# Fitting a nanobody to a DUF3558 domain

How do you cover a greasy surface when charged groups sit right beside it? That is the problem posed by this site on a DUF3558 domain-containing protein from Saccharothrix sp. ALI-22-I. A binder has to bury hydrophobic side chains without stranding the charges and loop backbone that would otherwise bond to water.

Here is the target: MTALLTACAQQGGTTNETVSATVVSTTSTAIKPSSGRPRDVELDDRLACELLSADQFPMLEIDSEGHTTEIEALKATGCTWTVTGASNILAPVLHEDIGAWMDGKRIGKGEWVAPVAGFPTITVAIPGSPDRCDLMVGTTDNQYLAVAFSVSPGFLDRFPTPCDGARQLAEAAMQNLIG

And here is our starting nanobody: EVQLQASGGGLVQAGGSLRLSCAASGRTSSIYVMAWFRQAPGKEREFVTAINWSDGSTSYTDSVKGRFTISRDNAKNTVYLEMNSLKPEDTAVYYCATFLRSDGGILLGPFSKIYWGQGTQVTVSS

A model of the two together, with the target as the first chain:
């Protein structure tokens, strides 16, 4: 279960942390990573459109080739897979870590969520975007994988929720990066 | 292709109020979010508040919640910032900013390019 993702998507000070008993309890703040990353994963030599393999497309409901997307705000070259009703974006960010989103200096504020593939992960939201979810997966002290999933109005019952979709996309990409 | 003009800054005593305005011109049909940032002397620019242009939903940094209110007038392509209960630590140059919808209708969210206006000085004396 990833109720922790949902808790972090709910801004307003009720977000909290982690598993209890054998599980860290969740309070009003997002889960803070307790041990860091399983290992560093360098993104420098990866092309964004190669972060998904074609055999993952059916599970992600992707039916077309990705196309390279320049993301000026992140100084990153990403990839977008747009299908009828949904959009998937992956972008390796090579010049900063996810902490850049945690200090309130950017439009979105990072909130900790359950790790993706064991890596520290935040969600970053902007006002009025319930049909989109962004995750940033901290792959090194200087890099992260930016992930976005969005669902067009009228298609919400055809696709996962935005944050479930973003997590599925992030897990798929990290599987390729660590495997 | 979008130009932002901020105004309304000035000097005010602690506890006082100011209202800032930011008018957008040029490629305004693509406006997705209008925002305010501020930069205090010797500090990095930081986010203050934003409003989604179509549905009016808002976000505020914690230090201004309950004191600042962002609002919009879509017909005038203008966003406002009502600042109440001002504190000396609110002293800064305030910048209006916008995020535009990307071509093809895909919203890139928090990593979209930011278009900046000129700043307006707010000074809160104790």
């Amino acid at each position: 279960m990833t109720a922790l993702l949902t808790a972090c998507a709910q801004q307003g000070g009720t977000t909290n942390e982690t598993v209890s008993a054998t599980v860290v309890s969740t309070t009003s703040t997002a889960i803070k990573p307790s041990s860091g990353r399983p290992r560093d994963v360098e993104l420098d030599d990866r092309l964004a459109c190669e972060l998904l393999s074609a055999d993952q497309f059916p599970m992600l409901e992707i039916d077309s080739e990705g196309h390279t997307t320049e993301i000026e705000a992140l100084k990153a070259t990403g990839c977008t897979w747009t299908v009828t009703g949904a959009s998937n974006i992956l972008a390796p960010v090579l010049h900063e870590d996810i902490g850049a989103w945690m200090d309130g200096k950017r439009i979105g504020k990072g909130e900790w969520v359950a790790p993706v593939a064991g890596f520290p992960t935040i969600t970053v939201a902007i006002p009025g975007s319930p049909d989109r979810c962004d995750l940033m997966v901290g792959t090194t002290d200087n890099q992260y994988l930016a992930v976005a999933f969005s669902v067009s109005p009228g298609f919400l019952d055809r696709f996962p929720t935005p944050c479930d979709g973003a997590r599925q996309l992030a897990e798929a990409a990290m599987q390729n990066l660590i495997g | 292709e979008v130009q932002l003009q901020a105004s309304g800054g000035g000097l005010v005593q602690a506890g006082g109020s100011l209202r800032l305005s930011c008018a957008a011109s040029g490629r305004t049909s693509s406006i997705y979010v209008m925002a305010w940032f501020r930069q205090a002397p010797g500090k990095e620019r930081e986010f203050v508040t934003a409003i989604n242009w179509s549905d009016g939903s808002t976000s505020y940094t914690d230090s201004v919640k309950g004191r600042f209110t962002i609002s919009r007038d879509n017909a005038k392509n203008t966003v406002y910032l009502e600042m109440n209960s001002l504190k000396p630590e609110d002293t800064a140059v305030y910048y209006c900013a916008t995020f535009l919808r990307s071509d093809g209708g895909i919203l890139l969210g928090p990593f979209s390019k930011i278009y900046w206006g000129q700043g307006t000085q707010v000074t809160v004396s104790s």

Every structure and binding verdict you will meet is a prediction from a model, not a measurement. Numbering runs sequentially along each chain, without antibody conventions. Residues belong to the binder unless I assign them to the target. Each variant is built on and compared with the best design so far, which I call the template.

## The CDR3 and CDR1 contacts

There is reason to expect that F111Y leaves binding about the same. In CDR3, F111 rests against target I71, L74 and M136. Tyrosine keeps those contacts, reaches target W101 and hydrogen-bonds to target D134, while N52 loses its bond to target G128. Perhaps gain and loss cancel. We keep phenylalanine.

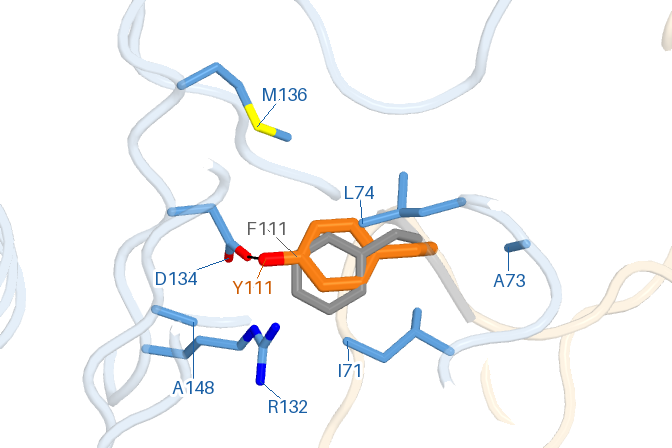
F111Y near target I71, L74, D134 and M136, with the old side chain gray, the new one orange and target residues blue. Dashes in these pictures mark polar contacts in a single prediction; the text counts only contacts that most of the models share.

Provided G109F/S112Y is present, the binder's hold is predicted to loosen. These CDR3 residues originally just graze the target, G109 at I126 and R132, and S112 at A73. The variant cannot be placed reliably. The rings may crowd the loop, or it may need glycine's flexibility.

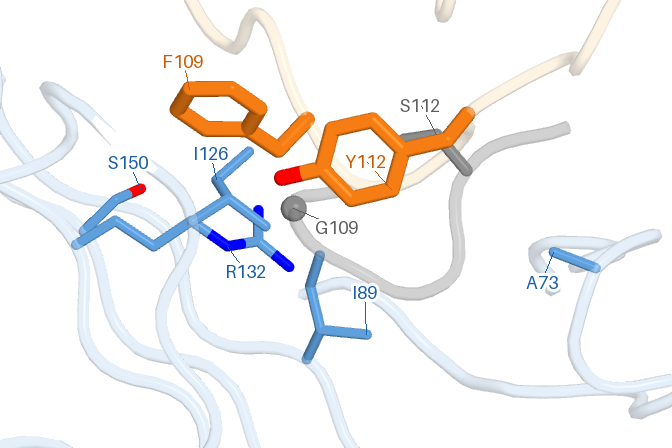
G109F/S112Y laid onto the earlier pose, near target A73, I126 and R132.

Looking at V33E, the computed binding verdict is unfavorable. V33, in CDR1, lightly touches target I107 and I126. With no trustworthy pose for the variant, we can only infer that a carboxylate is poorly suited to sitting beside these isoleucines.

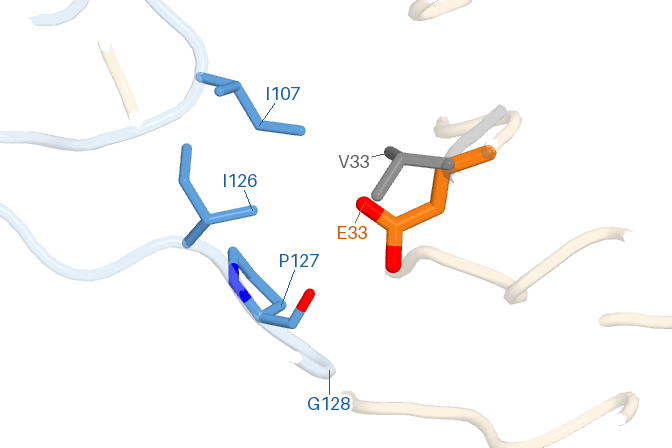
V33E beside target I107 and I126.

Compared with the template, the binder carrying Y32F/K113G shows a predicted loss of affinity. Y32 lies against target I126 and hydrogen-bonds to target S129, while K113 skims target E72 and A73. The pair removes both a hydroxyl and a positive charge. The resulting pose is uncertain, and either loss could matter.

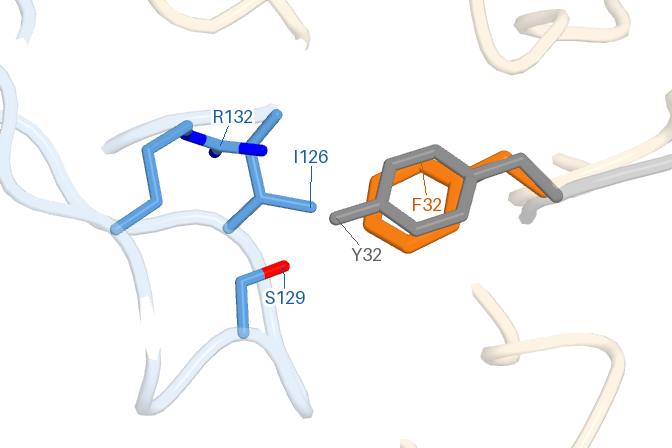
Y32F near target I126, S129 and R132.

## Around target R132 and I107

In our computational screen, L108I/S112N is predicted to leave binding essentially unchanged. L108's backbone bonds to target R132, whereas isoleucine only brushes that region. Asparagine stays as marginal to target A73 as serine is. F111 gains contact with target A146 and A148, which may compensate. We keep the template.

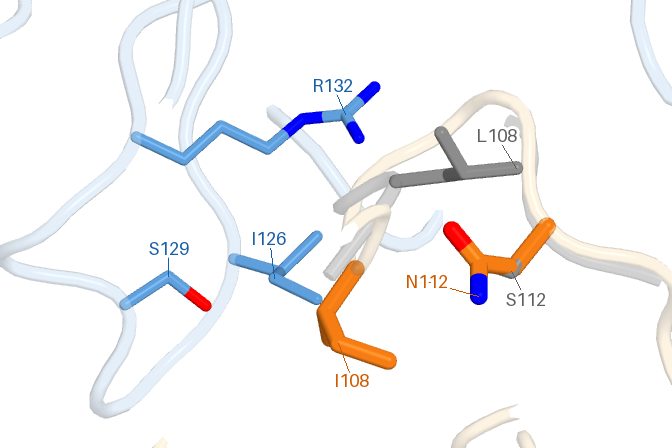
L108I/S112N near target I126, S129 and R132, with the old binder laid onto the new pose.

We can expect D55T/F99W to weaken binding. D55, in CDR2, hardly reaches target G128, while F99, in CDR3, leans on target I107. No dependable pose emerges. Tryptophan may be too large here, but we cannot separate its effect from the threonine's.

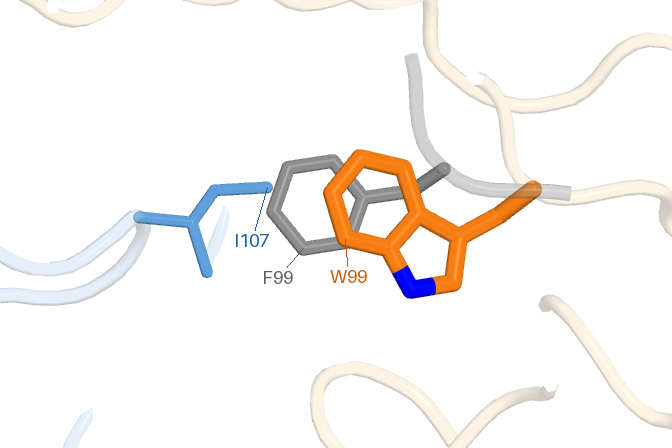
F99W beside target I107.

With L108I/K113R present, the modeled grip holds roughly steady. Arginine turns a glancing contact into a salt bridge with target E72, and L107 and F111 gain contacts. But position 108 again loses its bond to target R132, and F37 leaves target I107. An exposed salt bridge competes with water, so it may add little. Neither mutation is kept.

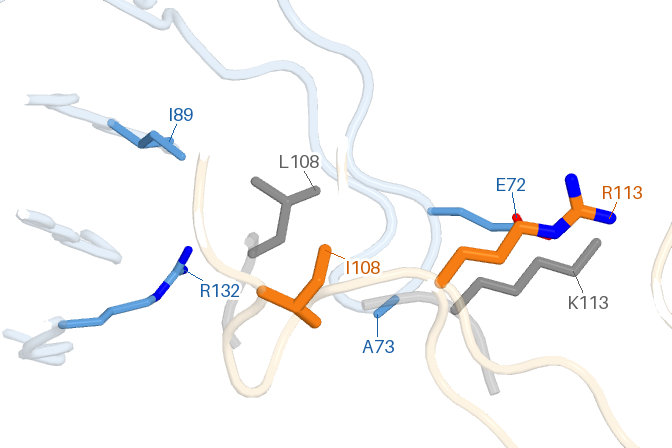
L108I/K113R near target E72, A73 and R132.

For I106T, the predicted binding verdict is favorable. This CDR3 isoleucine only skirts target T80, T82, S87 and I89, and threonine makes no lasting contact at all. Elsewhere, F99 gains target I126. The contacts explain little, though a smaller, polar residue may let the loop settle better. I106T joins the template.

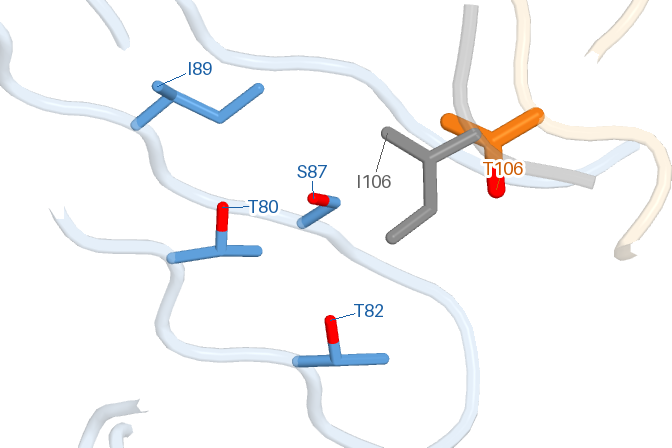
I106T near target T80, T82, S87 and I89.

Against this new template, A35Y brings a large predicted loss of affinity. A35, at the end of CDR1, just reaches target I107. The tyrosine variant has no convincing pose, plausibly because the ring takes up room that the target's isoleucine needs.

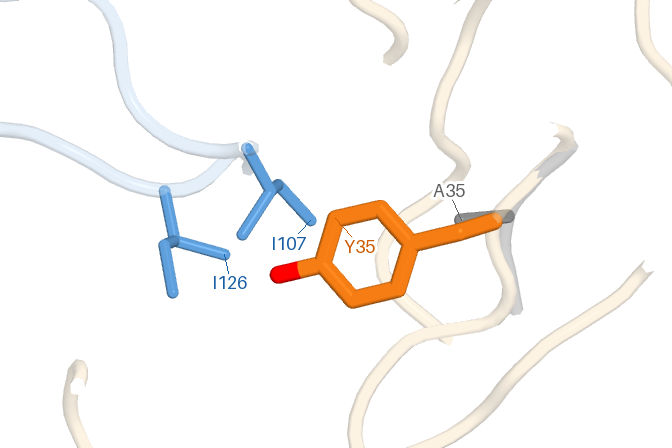
A35Y laid onto the earlier pose, near target I107 and I126.

Our calculations predict little change in binding with P110L. Proline and leucine both nestle against target W101, V124, I126 and D134, so this patch appears to accept either nonpolar residue. T61 gains a bond to target G104's backbone, while E46 and F99 each give up a contact. Proline stays.

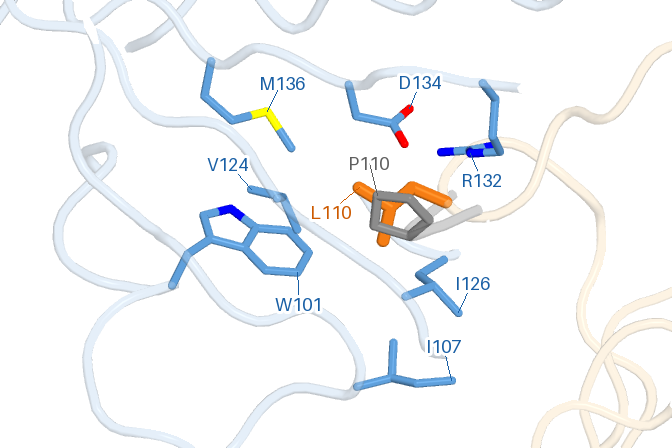
P110L against target W101, V124, I126 and D134.

There is reason to expect that F99Q/L108T makes binding much stronger. Glutamine keeps phenylalanine's contact with target I107 but releases target I126. Threonine retains the backbone bond to target R132 and adds a side-chain hydrogen bond, which leucine cannot make. V33 and A35 now close on target I107, and F37 meets target K105, although E46 and F47 lose contacts along that loop. A slimmer residue at 99 may allow closer seating while threonine secures the arginine, but neither is tested alone. Both join I106T in the template.

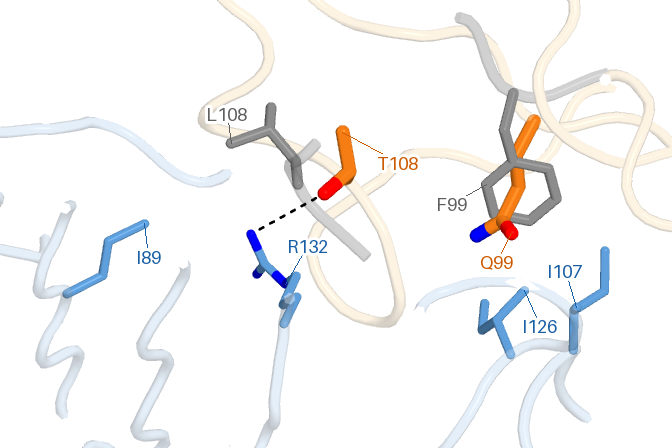
F99Q/L108T near target I107, I126 and R132.

## The target's I126–S129 loop and the neighboring patch

Once Y32M is present, the hold is expected to loosen. Methionine still touches target I126 but cannot replace tyrosine's hydrogen bond to target S129. V33, F37 and E44 lose contacts too. Together with the earlier variant containing Y32F, this suggests that the hydroxyl matters.

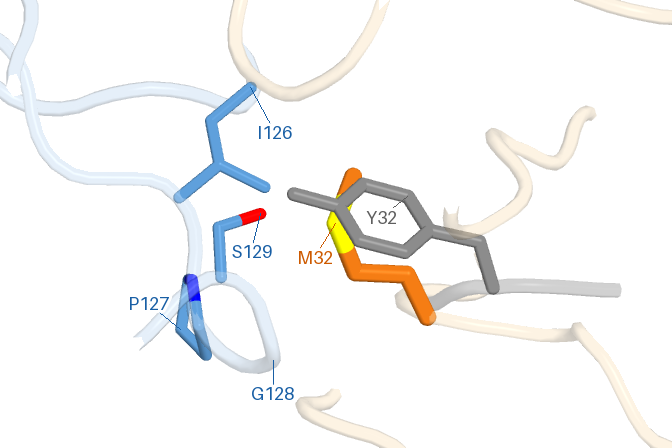
Y32M beside target I126 and S129.

Looking at Q99V/P110L, the computed verdict is strongly unfavorable. In the template, Q99 meets target I107, and P110 meets target W101, V124, D134 and M136. The variant's placement is unreliable. Since P110L is tolerated on an earlier template, suspicion falls on the short, branched valine, but leucine may no longer fit this version of the loop.

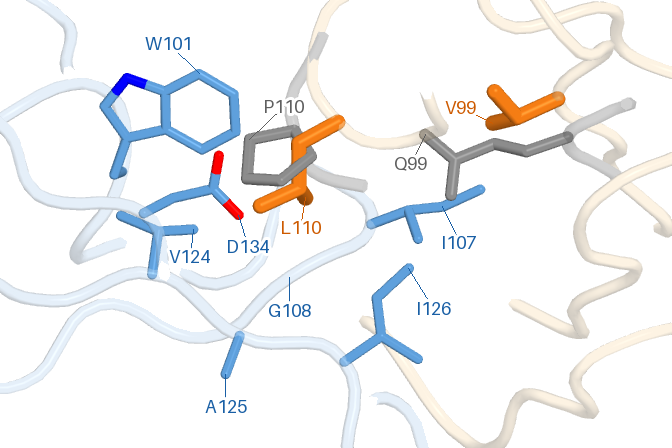
Q99V/P110L near target W101, I107, V124 and D134.

Relative to the template, T106S shows no appreciable change in predicted affinity. In this template, T106's backbone bonds to target R132, while serine has no persistent contact. That bond therefore seems dispensable, and either small polar residue appears to serve. We retain threonine.

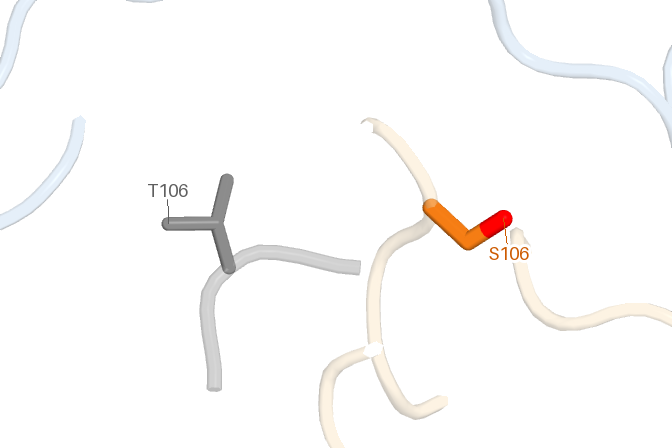
T106S, with the old binder laid onto the new pose and no target residue close enough to draw.

In our screen, N52M is predicted to weaken binding sharply. N52, in CDR2, sits against target P127 and G128 and hydrogen-bonds to their backbone. Methionine touches target I126 and P127 but makes none of those bonds, and the backbones of T106 and T108 let go of target R132. The amide probably anchors this loop in a way that hydrophobic contact cannot.

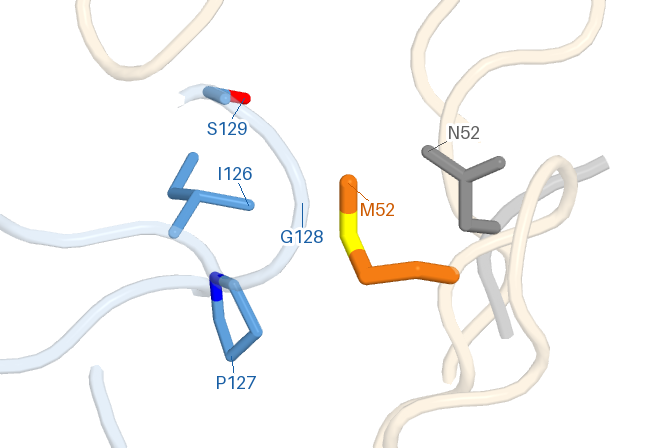
N52M against target I126, P127 and G128.

We have grounds to expect weaker binding with D55T/L107F. Threonine, like aspartate, stays at the fringe of target G128. L107 grazes target T69, E70 and I71, whereas F107 bonds through its backbone to target R132. S59 and F111 gain contacts, but T106 loses its bond and N52 its snug fit against target P127 and G128. That disturbance may be the cost, though we cannot assign it to either mutation.

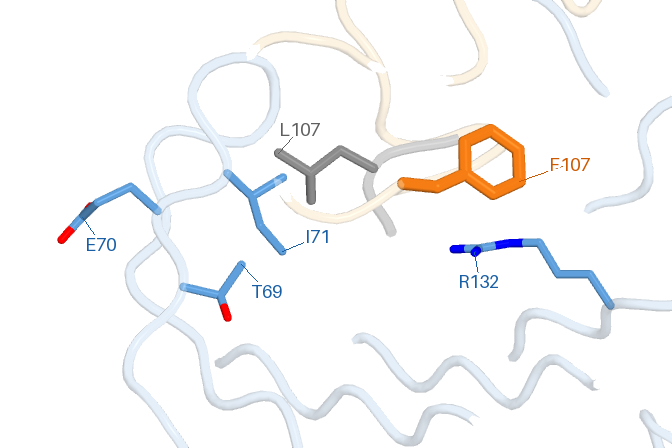
L107F near target T69, E70, I71 and R132.

Provided P110H is present, the predicted hold loosens greatly. Histidine keeps proline's contacts with target W101 and V124, trades target M136 for I126, and hydrogen-bonds to target D134. T106 loses its bond to target R132. Burying a polar ring in this mostly hydrophobic patch likely costs more than the new bond returns.

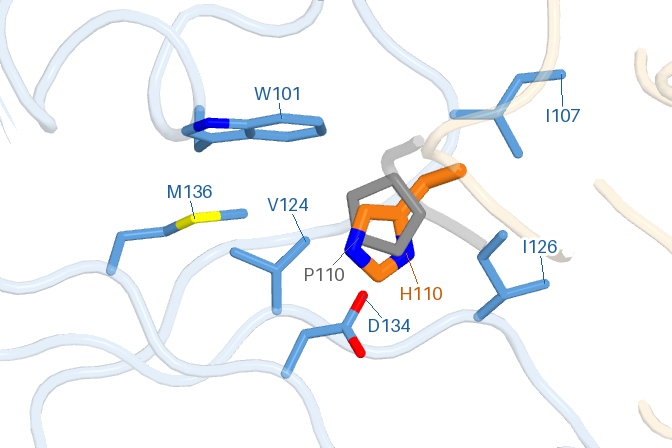
P110H among target W101, V124, I126, D134 and M136.

## What this target wants

The best design carries F99Q/I106T/L108T. It is predicted to bind far better than the starting nanobody, with moderate confidence in the modeled interface.

Its sequence is: EVQLQASGGGLVQAGGSLRLSCAASGRTSSIYVMAWFRQAPGKEREFVTAINWSDGSTSYTDSVKGRFTISRDNAKNTVYLEMNSLKPEDTAVYYCATQLRSDGGTLTGPFSKIYWGQGTQVTVSS

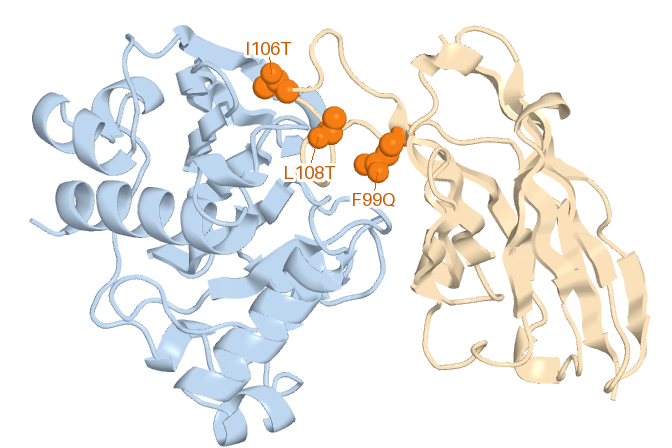
The final complex, with the target pale blue, the binder pale orange and the side chains that differ from the start as orange spheres.

The predictions favor a nonpolar CDR3 tip, with P110 against target W101, V124 and M136, and F111 against target I71, L74, I89, A146 and A148. Target I107 is surrounded by V33, A35, F37, Q99 and I114, and it seems to want small, nonpolar neighbors at 33 and 35. Framework residues complete this side in the model: E44 forms a salt bridge with target K105, and F47 bonds backbone to backbone with target G104.

Around that core, the predictions favor well-placed polar groups: tyrosine at 32 for target S129, asparagine at 52 for the backbone of target P127 and G128, and threonine at 108 for target R132, supported as a pair with glutamine at 99. Position 106 does best with a small polar residue.

They disfavor a negative charge at 33, a bulky ring at 35, histidine at 110, and methionine in place of the hydrogen-bonding residues at 32 and 52. And be wary of judging a mutation by its new bond alone: the variants that bond to target D134 or E72 bring no predicted gain.